# Reshaping a minibinder for a RelE/ParE family toxin

A tryptophan on a strand, with two aspartates in the loop just before it, is the most distinctive residue of this site on a bacterial type II toxin-antitoxin system RelE/ParE family toxin. The site also takes in neighboring strands and helices.

The target's sequence: MKLTRPVSWIKAARKDFETFPLDVQSDILSALTMVADGVTPGVAKPLKGLDGGVFELALRHRGDAFRAVYALKIDSDIWVLHAFQKKSKHGIKTPLSEINLIRERLRRLQEALR

The starting binder, 87 residues long: MDAAAETRRLLRRIEALDREYRGWLDGRIDREPERLRATLLEVLRVSREARGHPEAAEAFDRFFKKYTDFALSPGLFRSDRGDRLDQ

A model of the two together, with the target as the first chain:
């Protein structure tokens, strides 16, 4: 029997994802099908500073960097918490503002699903 | 294989995908989880293959936009559970 987990989206994350170039959307969905099967994609890295089970997918498209953040340990679903374009070429990997947003969404989601 | 032949091959695959999704929406095709997953993987393969072929990429874009909610929902993806968090 094949164990495949559903993928669920924070509404704002899905809306942001839908603004990405279609090639990026397709690549993120491909990575998420691997995650759903229990496989960590090559473009995924654990996101430090959060509880275990939160990962960031890193995609590039024509010099632009795109990120999608998902969590494995909230419930039986895989949750996409955030999607954003990283605009800075000179700096900080994931800006603190994005980390804080992810942390807040994670907290609210865990509270809502209690 | 020449570019025109590859474009025609991709367009036919997109047409087949469109027929599959219409069948699901119309209730003519059962929504078996394994079949839904296999079809999604084909969608994603066609997406990547079409990138070098402008006409096929445009056709894929129209197909993907038409069925995005369905492609994200059935069996693998759920989009509505997170709505409570954006109140």
């Amino acid at each position: 029997m094949k164990l495949t987990r559903p993928v669920s989206w924070i509404k704002a994350a899905r809306k942001d994802f839908e603004t990405f170039p279609l090639d990026v959307q397709s690549d993120i969905l491909s990575a998420l099908t691997m995650v759903a099967d229990g496989v960590t994609p090559g473009v995924a890295k654990p996101l430090k500073g959060l509880d275990g089970g939160v990962f960031e997918l890193a995609l590039r498209h024509r010099g632009d960097a795109f990120r999608a953040v998902y969590a494995l340990k909230i419930d039986s679903d895989i949750w996409v918490l955030h999607a954003f374009q990283k605009k800075s070429k000179h700096g900080i990997k994931t800006p603190l503002s994005e980390i804080n947003l992810i942390r807040e969404r994670l907290r609210r989601l865990q509270e809502a699903l209690r | 294989m020449d570019a025109a032949a590859e474009t025609r091959r991709l367009l036919r695959r997109i047409e087949a995908l469109d027929r599959e999704y219409r069948g699901w929406l119309d209730g003519r095709i059962d929504r078996e989880p394994e079949r839904l997953r296999a079809t999604l993987l084909e969608v994603l393969r066609v997406s990547r293959e079409a990138r070098g072929h402008p006409e096929a990429a445009e056709a894929f874009d129209r197909f993907f936009k038409k069925y995005t909610d369905f492609a994200l929902s059935p069996g693998l993806f759920r989009s509505d559970r997170g709505d409570r968090l954006d109140q």

The binder lays its second and third helices against the target and runs a tail along the strands. Every substitution below is in the binder, and each mutant is compared with the working design, the best one so far. All structures and outcomes come from computer prediction, and none has been measured in an experiment.

1. What does R48Q do on the binder's second helix? Predicted affinity decreases. Arg48 makes a hydrogen bond to the target's Ser30, and with glutamine in its place the complex cannot be modelled reliably. Glutamine can also donate hydrogen bonds, so the arginine's reach or charge may be what counts.

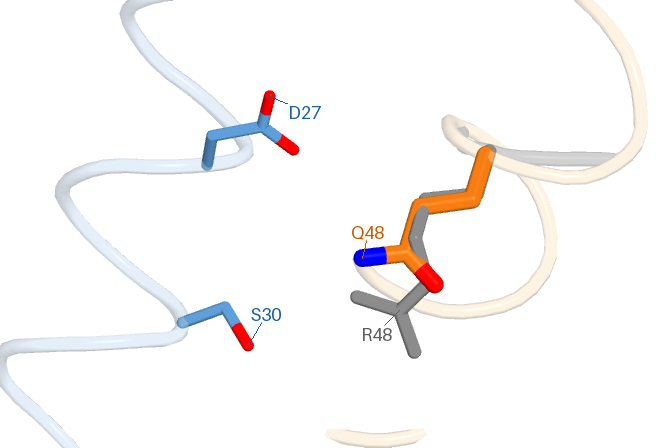
R48Q, with the old side chain in gray, the new one in orange and the target's Asp27 and Ser30 in blue. Throughout, dashed lines are the polar contacts of just the one model drawn; some don't hold up in repeat predictions, and the text doesn't count them.

2. How does L85I fare in the tail? Predicted binding is essentially unchanged, and the leucine stays. Leu85 rests against the target's Ile10 and Leu109, while isoleucine meets Leu109 and Ala112. This nonpolar patch seems to accept either shape.

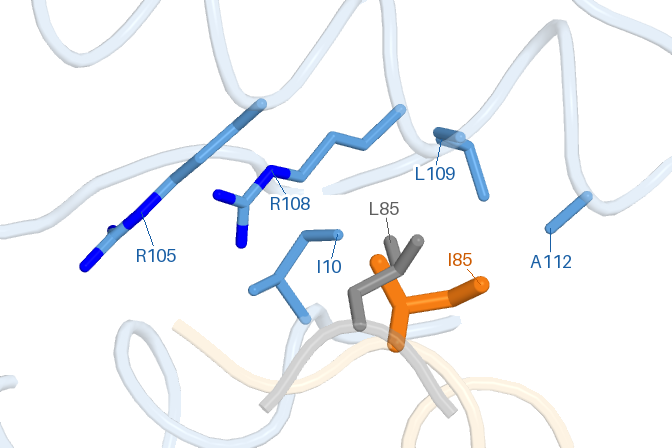
L85I near the target's Ile10, Leu109 and Ala112.

3. What about serine at the same position, L85S? The substitution is predicted to be harmful. The leucine's contacts with the target's Ile10 and Leu109 give way to an uncertain binding arrangement. A small polar side chain probably leaves that greasy surface uncovered.

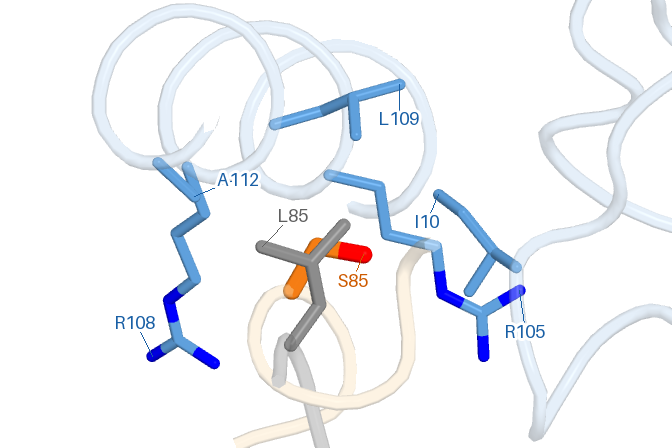
L85S with the target's Ile10, Leu109 and Ala112.

4. What follows from L11R on the first helix? Predicted affinity rises sharply, and this mutant becomes the working design. Neither leucine nor arginine keeps any steady contact with the target. Elsewhere, the binder's Phe64 gains the target's Ser26, and its Leu72 moves from the target's Leu29 to Trp9. In the tail, Leu76 loses a backbone hydrogen bond to the target's Val7, and Phe77 leaves the target's Leu32. The effect looks indirect, and these shifts do not explain its size.

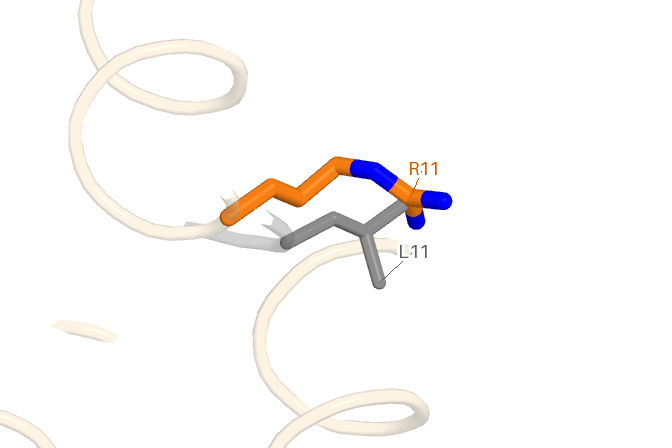
L11R, with no target residue near enough to draw.

5. How does the tail respond to an aromatic ring, L85F? Predicted affinity falls. In the working design, Leu85 now lies against the target's Leu109 and Ala112. Phenylalanine keeps these, adds Ile10 and makes a backbone hydrogen bond with Lys11. Other tail residues gain backbone bonds too, but the binder's Phe64 loses the target's Ser26, and its Leu72 loses the target's Trp9 and Arg14. Those losses on the third helix may outweigh the tail's gains.

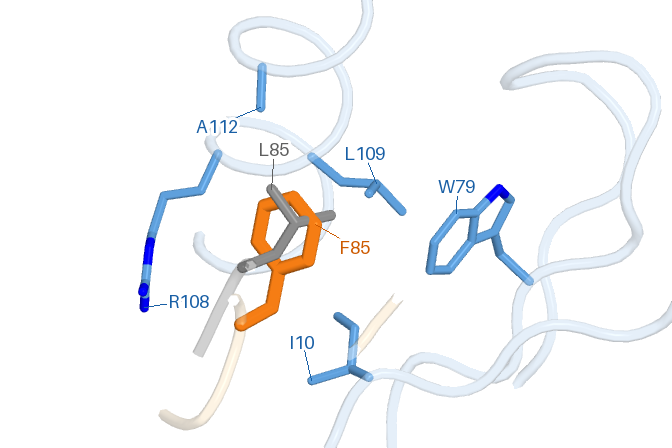
L85F among the target's Ile10, Trp79, Leu109 and Ala112.

6. What comes of T68V on the third helix? The predicted effect is strongly positive, and Val68 joins Arg11 in the working design. Threonine and valine both just graze the target's Phe17 and Gln25. Elsewhere the binder's Phe64 loses the target's Leu29, and its Phe77 loses Val7, so added contacts are not the explanation. Valine replaces a hydroxyl with a methyl at nearly the same size, which plausibly suits a sheltered spot beside an aromatic ring.

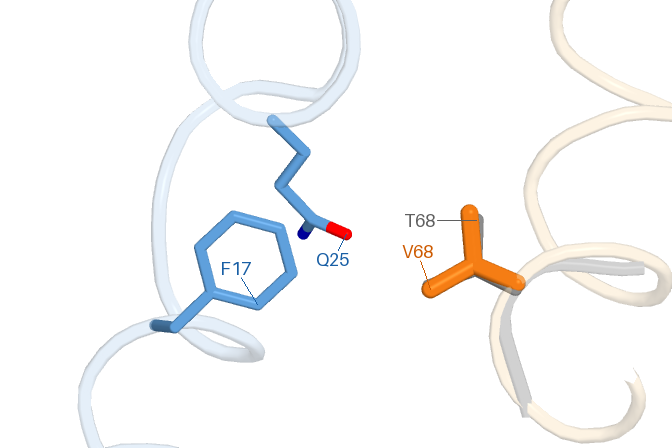
T68V beside the target's Phe17 and Gln25.

7. And arginine in that spot, V68R? Predicted binding is greatly reduced. Valine sits lightly against the target's Phe17 and Gln25, whereas the arginine mutant has no dependable placement on the target. A long, charged side chain is probably hard to accommodate here.

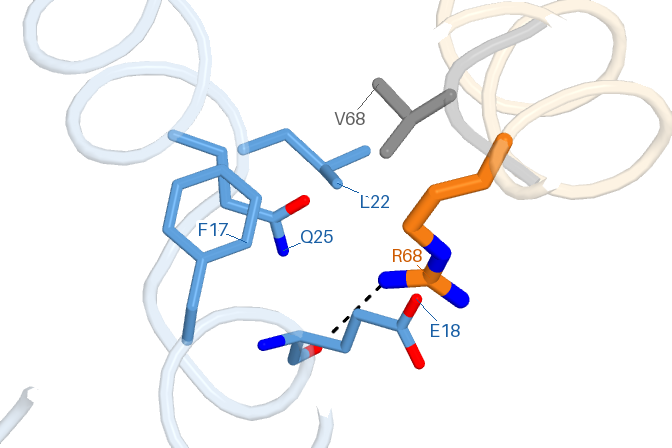
V68R with the target's Phe17, Glu18, Leu22 and Gln25.

8. What is the combined effect of L41F, R78L and S79K? Predicted affinity drops steeply. On the second helix, Phe41 touches the target's Thr33 as leucine did. In the tail, Leu78 keeps the arginine's contact with the target's Trp9 and removes a positive charge near its Arg14. Lys79 trades a backbone hydrogen bond to the target's Ser8 for a salt bridge with its Asp77. The charge changes look sensible, so the contacts give no clear reason, and no single substitution can be blamed.

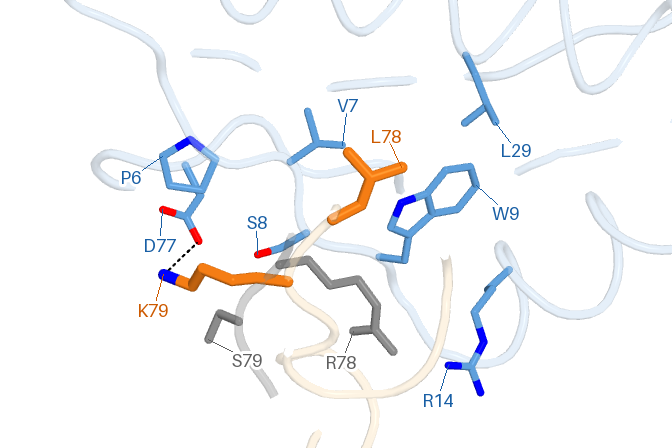
R78L and S79K near the target's Ser8, Trp9, Arg14 and Asp77.

9. How does K65L play out on the third helix? Its predicted effect is negative. Lys65 only brushes the target's Leu22, while leucine settles against it. A closer nonpolar contact would ordinarily be welcome, so it does not account for the result. The lysine's charge may be useful near this acidic stretch of the target.

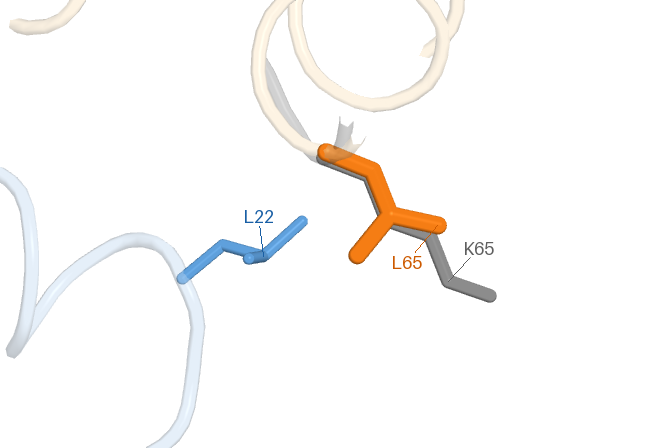
K65L next to the target's Leu22.

10. What happens with the neutral, polar substitution V68Q? It is predicted to be very harmful. In place of valine's light touch on the target's Phe17 and Gln25, glutamine leans on Glu18 and hydrogen bonds to Gln25. The binder's Phe64 shifts from the target's Ser26 to Leu29, its Leu72 loses the target's Trp9, and its tail regains the target's Val7. Taken with threonine and arginine, this suggests that the position prefers a compact nonpolar side chain, even over a new hydrogen bond.

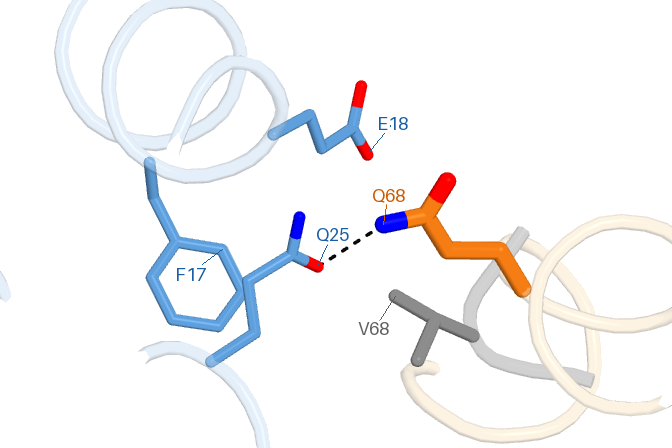
V68Q with the target's Phe17, Glu18 and Gln25.

11. Where do F64L, R78M and L85A lead together? Predicted affinity decreases greatly, and the modelled arrangement becomes unreliable. In the working design, Phe64 covers the target's Leu22 and Ser26, Arg78 lies against its Trp9, and Leu85 meets its Leu109 and Ala112. All three replacements are smaller, so lost surface coverage is a plausible cause, though their shares cannot be separated.

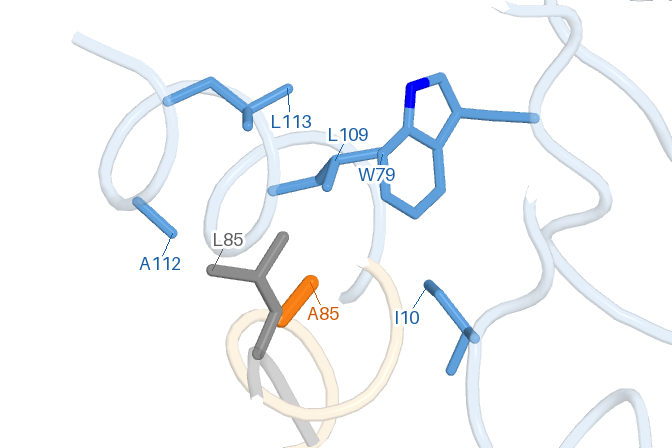
L85A near the target's Ile10, Trp79, Leu109 and Ala112.

12. What do R51K, D61E and R81V do as a set? Predicted binding is much reduced. On the second helix, Arg51 forms salt bridges with the target's Asp23 and Asp27 and hydrogen bonds to the Asp23 backbone, but lysine keeps only the Asp27 bridge. Glu61 touches the target's Leu22 as aspartate did. In the tail, Val81 stays against the target's Trp79 and adds Leu113, but gives up the arginine's salt bridges to Asp75 and Asp77. Lost charge pairing is the likeliest cause, although neither arginine is changed alone.

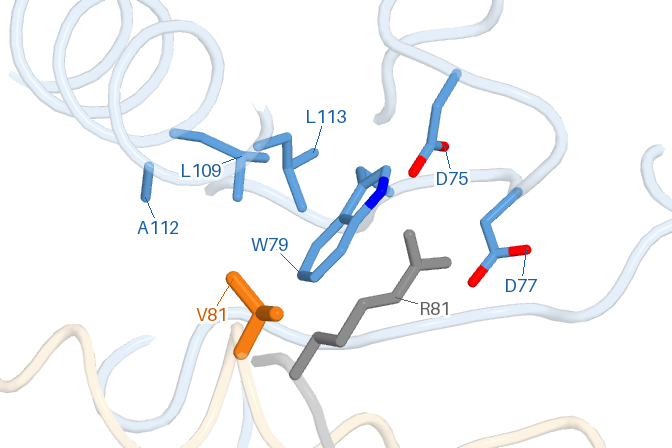
R81V with the target's Asp75, Asp77, Trp79 and Leu113.

13. How is L44Y received on the second helix? The predicted effect is strongly negative. Leu44 nestles among the target's Ser26, Leu29 and Ser30, and with tyrosine the binder finds no convincing position. The larger, rigid ring probably cannot fit between the two helices.

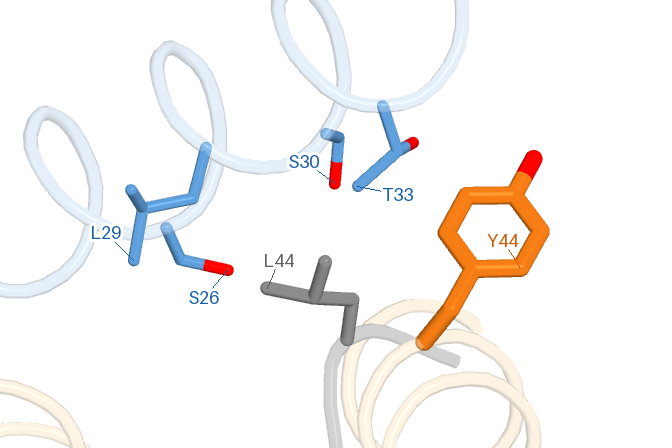
L44Y, laid onto the earlier design's pose, with the target's Ser26, Leu29, Ser30 and Thr33.

14. What is the result of combining L41M, R51K and G82F? Predicted affinity falls a long way, and the mutant's placement is too uncertain to read contacts from. Beforehand, Leu41 touches the target's Thr33, Arg51 holds its Asp23 and Asp27, and the tail's Gly82 skims its Trp9, Ile10, Lys11 and Trp79. A ring could crowd the space where glycine sits. R51K also appears in mutant 12, which makes it another suspect without isolating it.

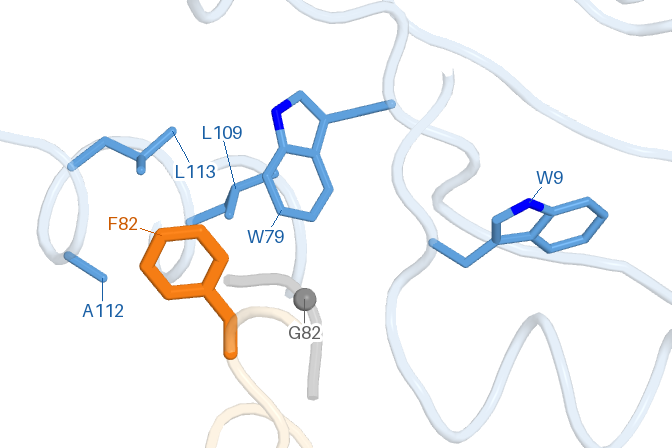
G82F near the target's Trp9, Trp79, Leu109 and Leu113.

15. What about an acidic side chain on the second helix, L44D? This is predicted to be severely harmful. The leucine's fit against the target's Ser26, Leu29 and Ser30 is replaced by a complex that cannot be modelled with confidence. Aspartate would probably bury a charge while filling less space. With the tyrosine result, this points to a need for a medium-sized nonpolar side chain.

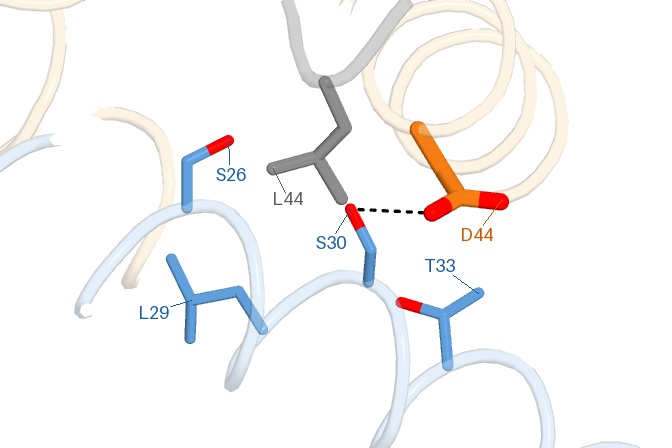
L44D with the target's Ser26, Leu29, Ser30 and Thr33.

16. How does R37S affect the same helix? Predicted affinity decreases. The binder's Arg37 forms a salt bridge with the target's Asp37, while serine makes only glancing contact with the target's Met1, Lys2 and Leu3. The binder's Phe77 picks up the target's Val7 and Leu29, apparently too little to make up for the lost charge pair.

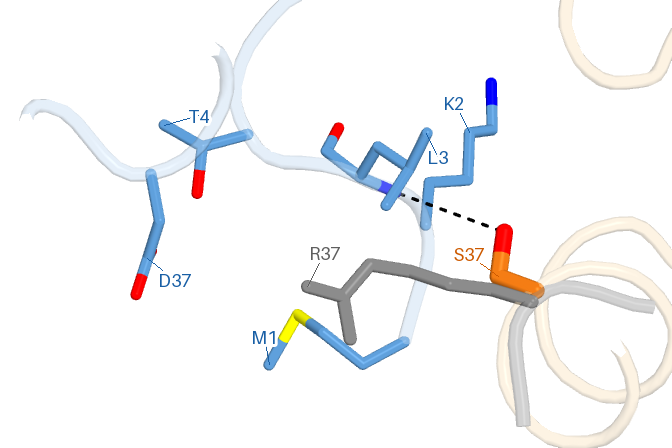
R37S with the target's Asp37 and its Met1, Lys2, Leu3 and Thr4.

17. What does D18E do on the first helix? Predicted binding is reduced. Neither acid makes a lasting contact with the target. The binder's Arg48 even gains a salt bridge to the target's Asp27, and its Phe77 gains the target's Val7 and Leu29. The contacts leave this result unexplained.

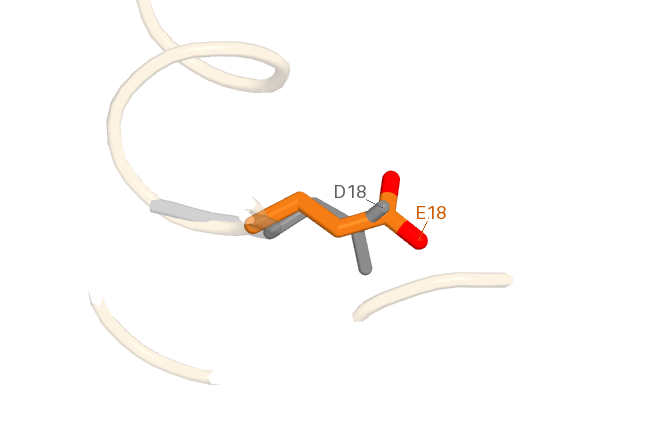
D18E, with no target residue within drawing range.

18. How do F64Y, R78I and R81Q perform together? Predicted affinity falls sharply. Tyr64 keeps the target's Leu22 but exchanges Ser26 for Gln25. Ile78 lies against the target's Trp9 and Arg14, without the arginine's like charge. Gln81 still touches the target's Trp79 but loses the salt bridges to Asp75 and Asp77, while the binder's Ser79 gains a hydrogen bond to the target's Ser8. The lost bridges echo mutant 12 and may matter, though all three substitutions remain suspects.

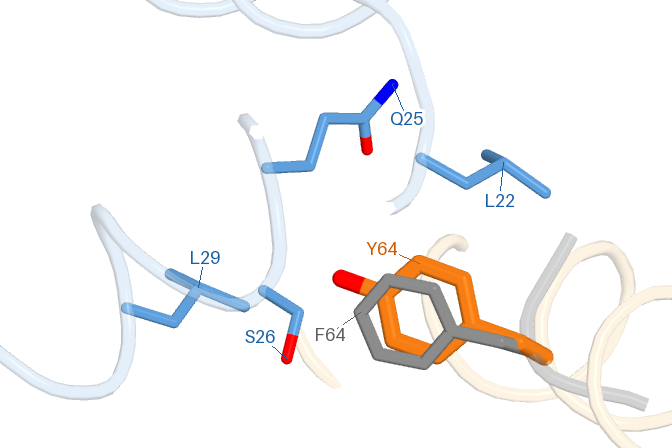
F64Y among the target's Leu22, Gln25, Ser26 and Leu29.

19. What happens when I14T, D69S and L85F are combined? Predicted affinity increases, and all three enter the working design. On the first helix, position 14 has no steady target contact before or after. Ser69 removes a negative charge close to the target's Glu18. Phe85 extends the leucine's contacts with the target's Leu109 and Ala112 to Ile10 and Trp79, and its backbone bonds to Lys11. The tail also gains hydrogen bonds to the target's Val7, Ser8 and Arg105, while the binder's Leu72 loses the target's Arg14. Less repulsion and a better-seated tail may both contribute. However, L85F alone is predicted to be harmful in mutant 5, before Val68 is present, so no one substitution earns the credit.

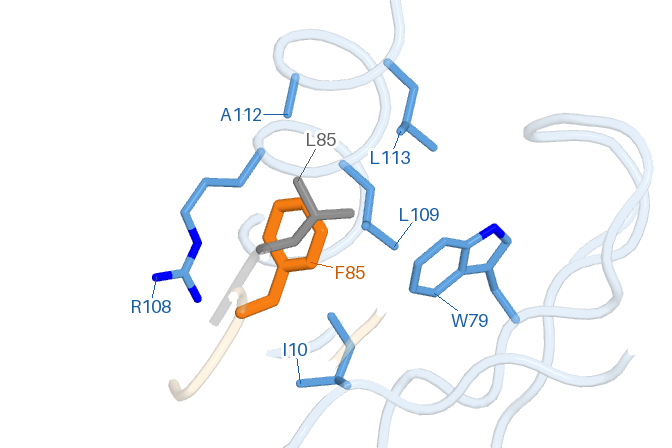
L85F with the target's Ile10, Trp79, Leu109 and Ala112.

Mutant 19 is the best design overall. It carries L11R, I14T, T68V, D69S and L85F, and its predicted binding is greatly improved over the start, with a confidently modelled interface.

The final sequence: MDAAAETRRLRRRTEALDREYRGWLDGRIDREPERLRATLLEVLRVSREARGHPEAAEAFDRFFKKYVSFALSPGLFRSDRGDRFDQ

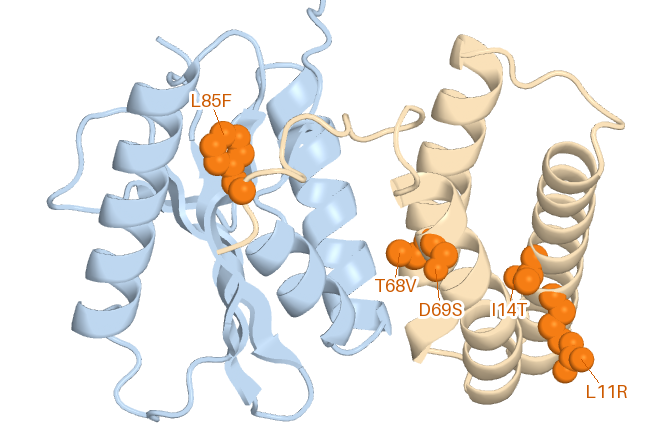
The whole final complex, with the target in pale blue, the binder in pale orange and the side chains that differ from the start as orange spheres.

So what does this target want from a binder? Along the target helix running from Leu22 to Asp37, the predictions favor a nonpolar center flanked by arginines. On the binder, that means a leucine-sized side chain at 44, with Arg37 facing the target's Asp37 and Arg48 bonding to its Ser30. The binder's Arg51, paired with the target's Asp23 and Asp27, and its Phe64, over the target's Leu22 and Ser26, also look worth keeping, though they are only changed in combinations. Position 68 favors compact, nonpolar valine beside the target's Phe17, and position 65 favors lysine over leucine.

In the tail, the predictions favor a sizeable nonpolar side chain at 85 against the target's Leu109 and Ala112, with phenylalanine's value depending on the rest of the design. More tentatively, they favor Arg81 beside the target's Asp75, Asp77 and Trp79, glycine at 82, and a neutral residue at 69 near the target's Glu18. Away from the interface, arginine at binder position 11 and aspartate at 18 are preferred for reasons the contacts do not reveal.

The predictions argue against tyrosine or aspartate at 44, long polar side chains at 68, serine at 85, and giving up the arginines that face the target's aspartates. They also caution against judging a substitution by its new contacts alone, since several mutants add contacts and still lose predicted affinity.